Student: The target is a VbhA family antitoxin from Actinomycetes, possibly just one domain of it: MTGMQLEERWPDLFEGLDEGQRDRIIEACADNWHEGWEPNREDLAFLVMRVRGQITTQEYLHRILKRAGVDAVAAHV

The starting binder is a nanobody: DVQLQESGGGLVQAGGSLRLSCAASGSISRLLMIGWWRQAPGKEREFVARINRRGNIKLADSVKGRFTISIDSAENTLALQMNRLKPEDTAVYYCFAVRRRFYWGQGTQVTVSS

Predicted complex (target, then binder):
Amino acid sequence: MTGMQLEERWPDLFEGLDEGQRDRIIEACADNWHEGWEPNREDLAFLVMRVRGQITTQEYLHRILKRAGVDAVAAHV
Amino acid sequence: DVQLQESGGGLVQAGGSLRLSCAASGSISRLLMIGWWRQAPGKEREFVARINRRGNIKLADSVKGRFTISIDSAENTLALQMNRLKPEDTAVYYCFAVRRRFYWGQGTQVTVSS
């Protein structure tokens, strides 16, 4: 059983993040994965934008829910 | 690196109890979360339970009220107390941990007979 290796798969998305931001992203993704989320670059990029403060939580949730066809899989930011 | 080793699996009759343990090579307090997944033959892996670094517990709906997850800080181990076991709980149970990446144990077999 292999783990979710986000930073190895998409290292550019983690550039410039501090340790706390990185931890928040990884923890949120782990919880989403437990709920059935399939790791992918686009969802991760939106989460990074949210953690950087570039979009609001509301904007983040809207984009994630739109991509998932309104299933509420990504509520753990 | 985190190394994880499960123990406590076995054969038990339905309605019975088992306690699984997971020994971690590094301090559990340094992890973002630690918990359990399971996989029955021919099925996808299924989340069971985890404790995050703030001590918050999440359990899968299928095990709520029957399973309890805990950490023994002195022994640096994670435990899963499984009560009122059902045949559908039969699976290999994996300990997992999260820091910068995910780490997995080798698994321990739990078999619940009717």
């Amino acid at each position: 059983m292999t783990g979710m290796q986000l930073e190895e798969r998409w290292p550019d998305l983690f550039e410039g993040l501090d340790e706390g931001q990185r931890d928040r992203i990884i923890e949120a993704c782990a919880d989403n994965w437990h709920e059935g989320w399939e790791p992918n670059r686009e969802d991760l990029a939106f989460l990074v934008m949210r953690v950087r403060g570039q979009i609001t939580t509301q904007e983040y949730l809207h984009r994630i829910l739109k991509r998932a066809g309104v299933d509420a899989v990504a509520a753990h930011v | 690196d985190v190394q994880l080793q499960e123990s406590g699996g076995g054969l038990v009759q339905a309605g019975g109890s088992l306690r699984l343990s997971c020994a971690a090579s590094g301090s559990i307090s340094r992890l973002l979360m630690i918990g359990w997944w399971r996989q029955a033959p021919g099925k996808e892996r299924e989340f069971v339970a985890r404790i995050n670094r703030r001590g918050n517990i999440k359990l899968a709906d299928s095990v709520k009220g029957r399973f309890t997850i805990s950490i023994d800080s002195a022994e640096n181990t994670l435990a899963l107390q499984m009560n009122r076991l059902k045949p559908e709980d039969t699976a290999v149970y994996y300990c997992f941990a999260v820091r910068r990446r995910f780490y997995w144990g080798q698994g321990t077999q739990v078999t619940v007979s009717s």

How does it sit, with each chain numbered sequentially rather than by an antibody scheme?

Tutor: Its CDR2 residues R50, R53, R54 and K58 form salt bridges along an acidic helical face, the target's D23, E27, D31 and E35. Binder W37, F47, F96, F102 and W104 gather around target W33 and H34, while CDR3 also reaches the target's N-terminal region. All structures and binding effects here are model predictions, not experimental findings.

Student: Binder R53 pairs with target D23 and E27. In the first trial, is binding impaired by R53->W?

Tutor: Yes, predicted binding is severely impaired, and no reliable pose emerges. Tryptophan probably cannot stand in for a positive charge between two carboxylates.

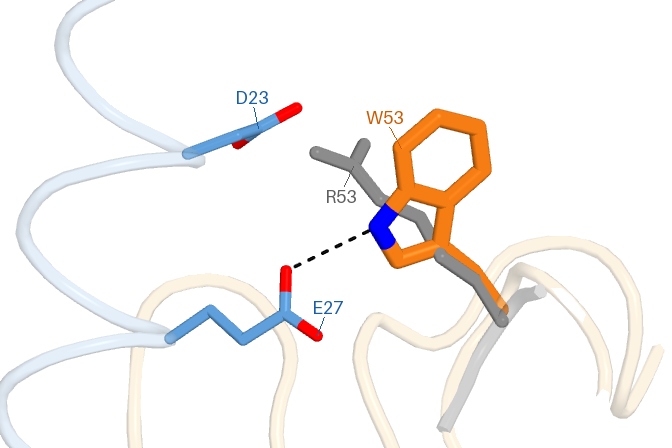
R53->W beside target D23 and E27, with the old side chain gray, the new one orange and target residues blue. Here and below, any dashes link polar atoms that lie close in one sampled model; the text goes by what most predictions agree on, which may be fewer bonds.

Student: Binder R50, R54 and R100 pair with target D31, E27 and E7, respectively. Do R50->P, R54->E and R100->Y together improve recognition?

Tutor: No, modelled recognition worsens greatly, with no trustworthy placement. Removing positive charges and adding a negative one probably suits this acidic surface poorly, though no single replacement can be blamed.

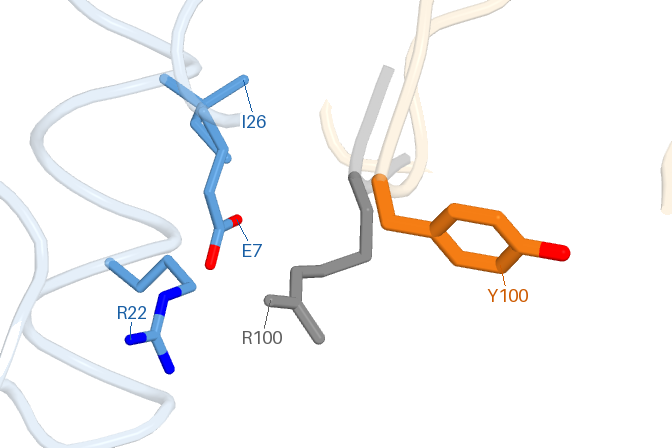
R100->Y near target E7, R22 and I26, with the variant laid onto the earlier pose.

Student: In CDR1, M33 rests against target E27 and A30. If we introduce M33->Q, should we expect improvement?

Tutor: Yes, improvement is expected. The glutamine hydrogen-bonds to target D31 and H34, and binder F102 gains contact with that histidine. An amide seems to suit this polar spot, even though binder K58 and R100 lose their bridges to target D31 and E7. This becomes the current lead.

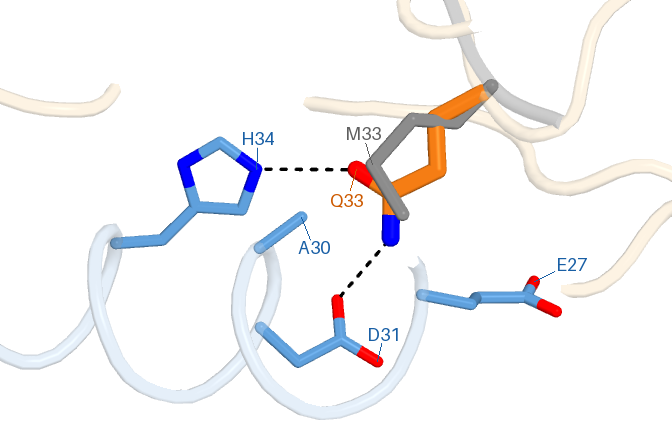
M33->Q with target E27, A30, D31 and H34.

Student: Binder N52 grazes target E27, F96 lies against target H34, and R101 engages target Q5 and E8. Briefly, what is the consequence of N52->S, F96->Q and R101->K?

Tutor: A steep predicted decline. Binder S52 and Q96 make no lasting contact, and K101 touches target Q5 without bridging to E8. Both the lost ring and the lost salt bridge may contribute.

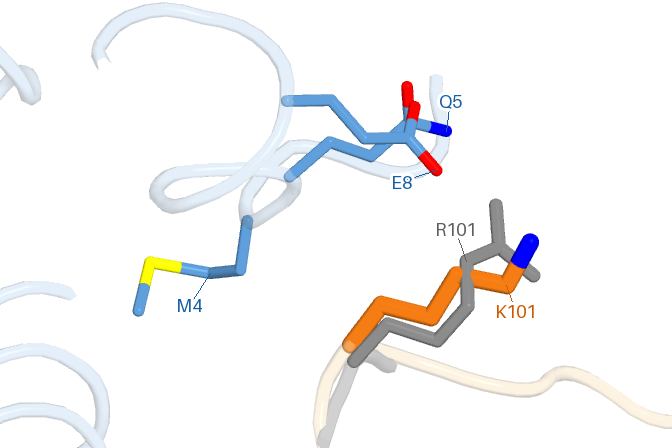
R101->K with target M4, Q5 and E8.

Student: What happens to affinity with F96->S alone, which removes the ring beside target H34?

Tutor: Predicted affinity falls. Serine makes no stable contact, and target H34 also loses its hydrogen bond with binder W37 and its contact with binder F102. The phenylalanine probably helps organize this aromatic cluster.

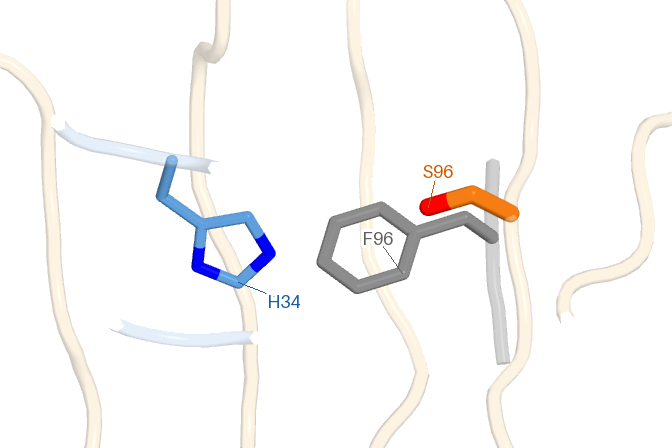
F96->S with target H34.

Student: Binder F102 touches target M4, A30, W33 and H34. Assess F102->L combined with R53->P at the acidic face and F96->N beside target H34.

Tutor: Likely to lose much of its predicted affinity. Binder P53 and N96 hold no steady contacts, and L102 retains only target M4 and W33. New contacts with target D23 and E27 elsewhere apparently fail to compensate.

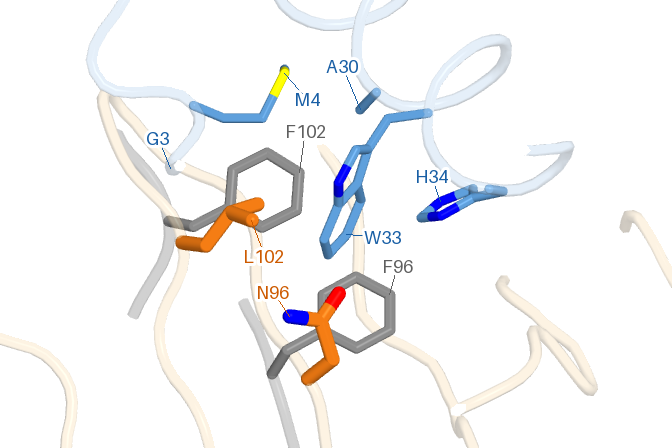
F102->L and F96->N with target G3, M4, A30, W33 and H34.

Student: Is binding impaired by F96->W, which enlarges the ring against target H34?

Tutor: Yes, the model has it impaired. Tryptophan touches both target W33 and H34, but binder F102 loses contact with the histidine. Since serine also falls short, phenylalanine may be the size that fits.

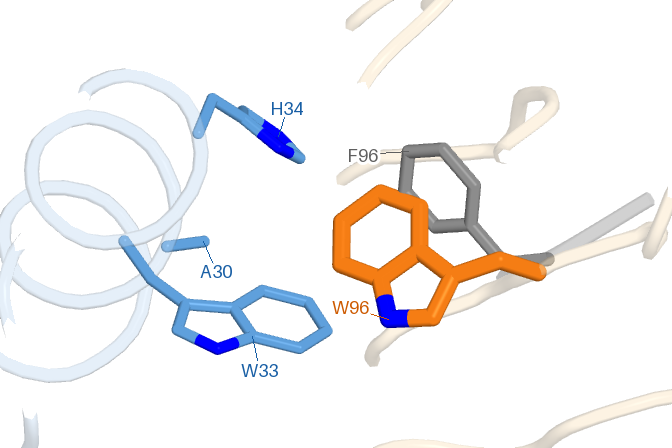
F96->W with target A30, W33 and H34.

Student: In CDR1, L32 leans on target D23 and I26. Does L32->M improve recognition?

Tutor: No, predicted recognition worsens. Methionine touches the same residues, and binder R100 even regains its bridge to target E7, so the contacts do not explain the decline.

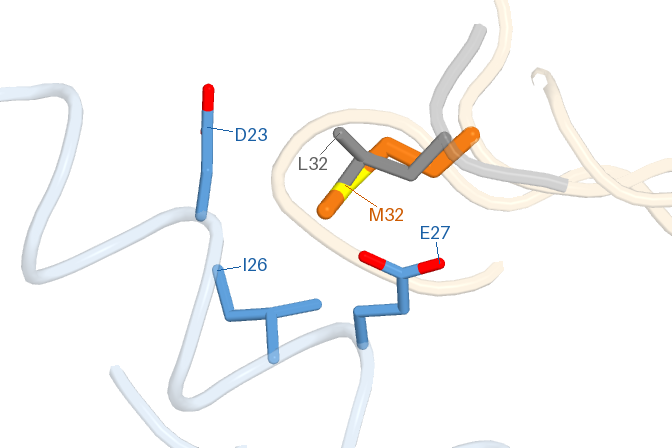
L32->M with target D23, I26 and E27.

Student: If we introduce F102->W, where the ring meets target M4, A30, W33 and H34, should the binder improve?

Tutor: No, expect no meaningful change. Tryptophan trades target H34 for I26 and keeps the rest, apparently an even exchange. The current lead still carries only M33->Q.

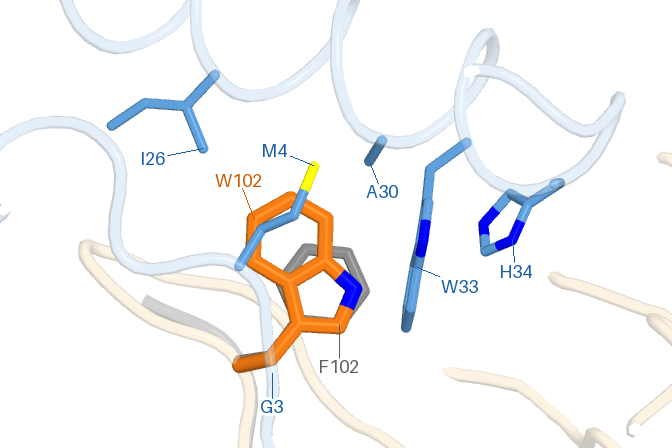
F102->W with target G3, M4, I26, A30, W33 and H34.

Student: Binder N52 skims target E27, R53 bridges target D23 and E27, and R101 holds target Q5 and E8. Sum up N52->S, R53->F and R101->L in a phrase.

Tutor: A large computed decline. The model finds no convincing pose, plausibly because hydrophobic side chains now occupy positions that face target acids.

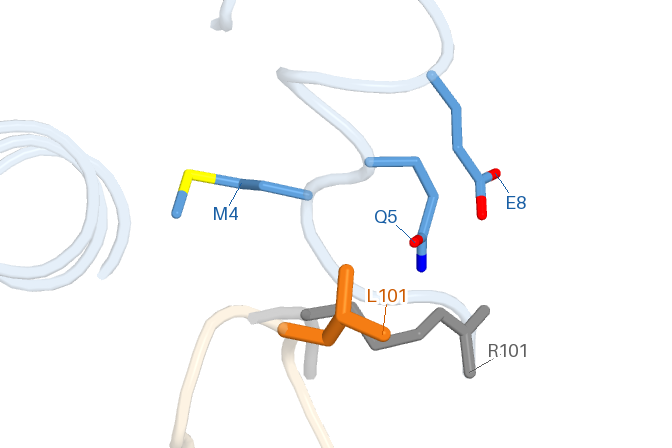
R101->L near target M4, Q5 and E8, with the variant laid onto the earlier pose.

Student: What happens to affinity when F102->D replaces the ring against target M4, A30, W33 and H34?

Tutor: Predicted affinity rises. Aspartate touches target G3, M4 and W33, and hydrogen-bonds to the target's M4 backbone and Q5. Binder R100 also recovers its bridge to target E7. The target's N-terminal loop offers polar partners that a phenyl ring cannot hydrogen-bond to, which may explain the gain. The current lead now carries M33->Q and F102->D.

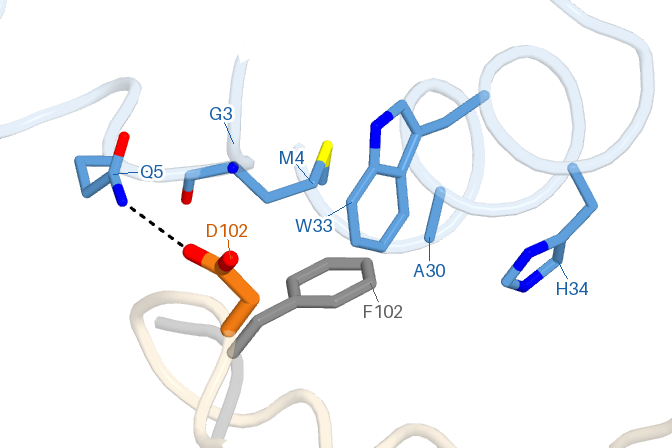
F102->D with target G3, M4, Q5, A30, W33 and H34.

Student: In this lead, R53 bridges only to target E27. Is R53->H likely to gain or lose affinity?

Tutor: It is predicted to lose a great deal. Histidine hydrogen-bonds to target D31 and H34 instead, while binder R45 and W104 leave target M1. That suggests a shifted pose, with arginine's reach and charge normally anchoring the binder.

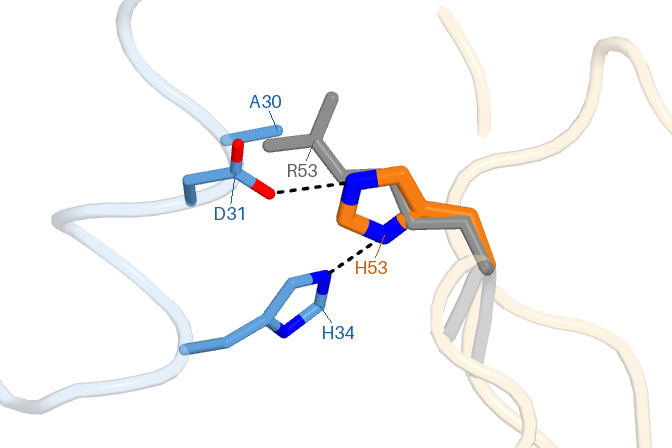
R53->H near target A30, D31 and H34, with the old binder laid onto the new pose.

Student: Binder L32 touches target D23 and I26, while R53 and R100 pair with target E27 and E7. Is binding impaired by L32->Y, R53->Y and R100->M?

Tutor: Yes, heavily, in the prediction, and no dependable pose remains. Losing the arginines is a plausible cause, but this trial cannot separate that from the added bulk in CDR1.

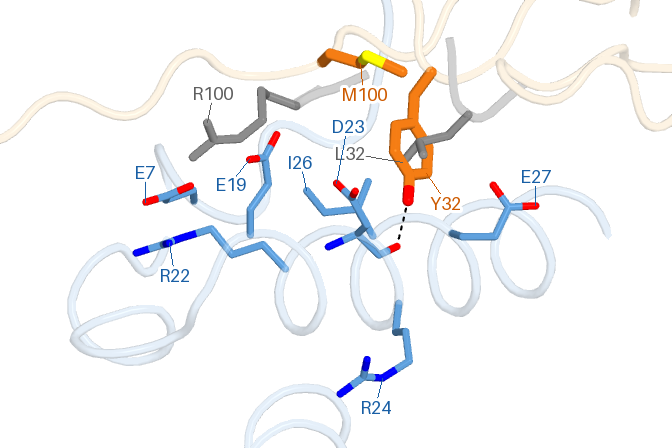
L32->Y and R100->M with target residues including E7, R22, D23, I26 and E27.

Student: Binder D102 hydrogen-bonds to the target's M4 backbone and Q5. Does D102->Y improve recognition?

Tutor: No, modelled recognition is about the same. Tyrosine touches target M4 and W33 and hydrogen-bonds to target H34 and, through its own backbone, Q5. Binder Q33 loses its bond to that histidine. One polar network seems to substitute for another, and the current lead keeps D102.

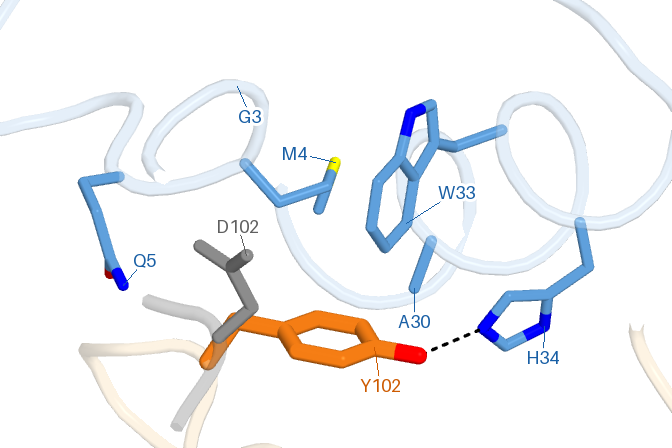
D102->Y with target G3, M4, Q5, A30, W33 and H34.

Student: Binder R30 has no stable contact, V98 brushes target I26, A30 and W33, and R99 just reaches target D23 and I26. Should we expect improvement from R30->S, V98->I and R99->K?

Tutor: Yes, improvement is expected. Binder I98 settles against target M4 and A30, while the serine stays unengaged and the lysine grazes target I26. Binder L32 and R100 gain contact with target E27 and R22, though binder D102 loses its bond to target Q5. Isoleucine may fill a small gap, but its effect is not isolated. All three replacements join the current lead.

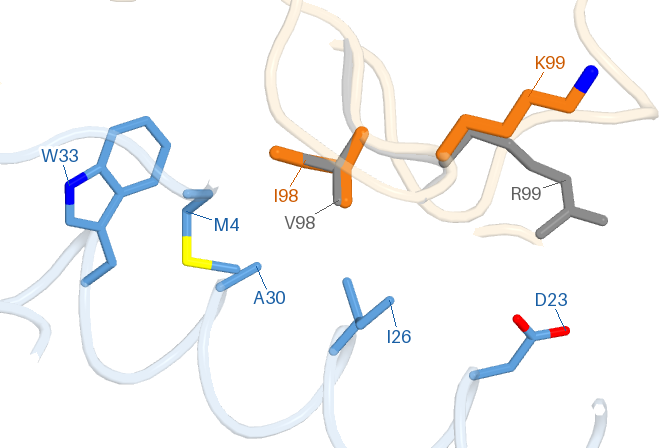
V98->I and R99->K with target M4, D23, I26, A30 and W33.

Student: Binder R54 and R100 pair with target E27 and E7, and I98 meets target M4 and A30. In brief, what follows from R54->S, I98->E and R100->A?

Tutor: A sharp predicted decline, without a credible pose. Lost salt bridges and a carboxylate in a nonpolar spot could each contribute.

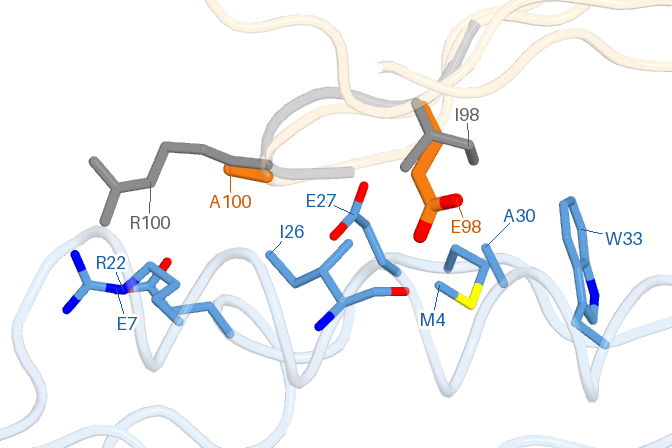
I98->E and R100->A near target M4, E7, R22 and A30, with the variant laid onto the earlier pose.

Student: Which design comes out best overall?

Tutor: The one carrying R30->S, M33->Q, V98->I, R99->K and F102->D, predicted to be far better than the start, with a confidently modelled interface: DVQLQESGGGLVQAGGSLRLSCAASGSISSLLQIGWWRQAPGKEREFVARINRRGNIKLADSVKGRFTISIDSAENTLALQMNRLKPEDTAVYYCFAIKRRDYWGQGTQVTVSS

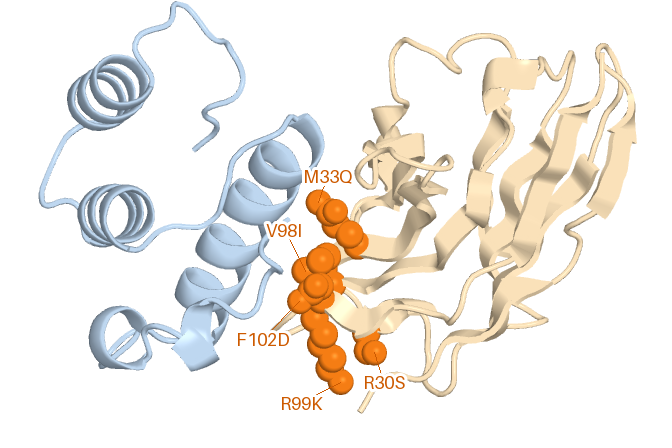
The whole final complex, with the target pale blue, the binder pale orange and side chains that differ from the start as orange spheres.

Student: What does this target want from a binder?

Tutor: The predictions favor positive side chains facing its acids, most clearly binder R53. Binder R50, R54, R100 and R101 also form salt bridges, though their replacements come only in combinations. Around target H34, the model favors a hydrogen-bonding glutamine at binder position 33 and phenylalanine at 96, alongside the framework aromatics. It prefers leucine to methionine at binder position 32 and, less certainly, isoleucine at 98. Binder position 102 is more permissive, faring best with aspartate or tyrosine, both hydrogen-bonded to the target. The predictions argue against stripping the interface arginines, adding acids opposite acidic or nonpolar patches, and either shrinking or enlarging binder F96.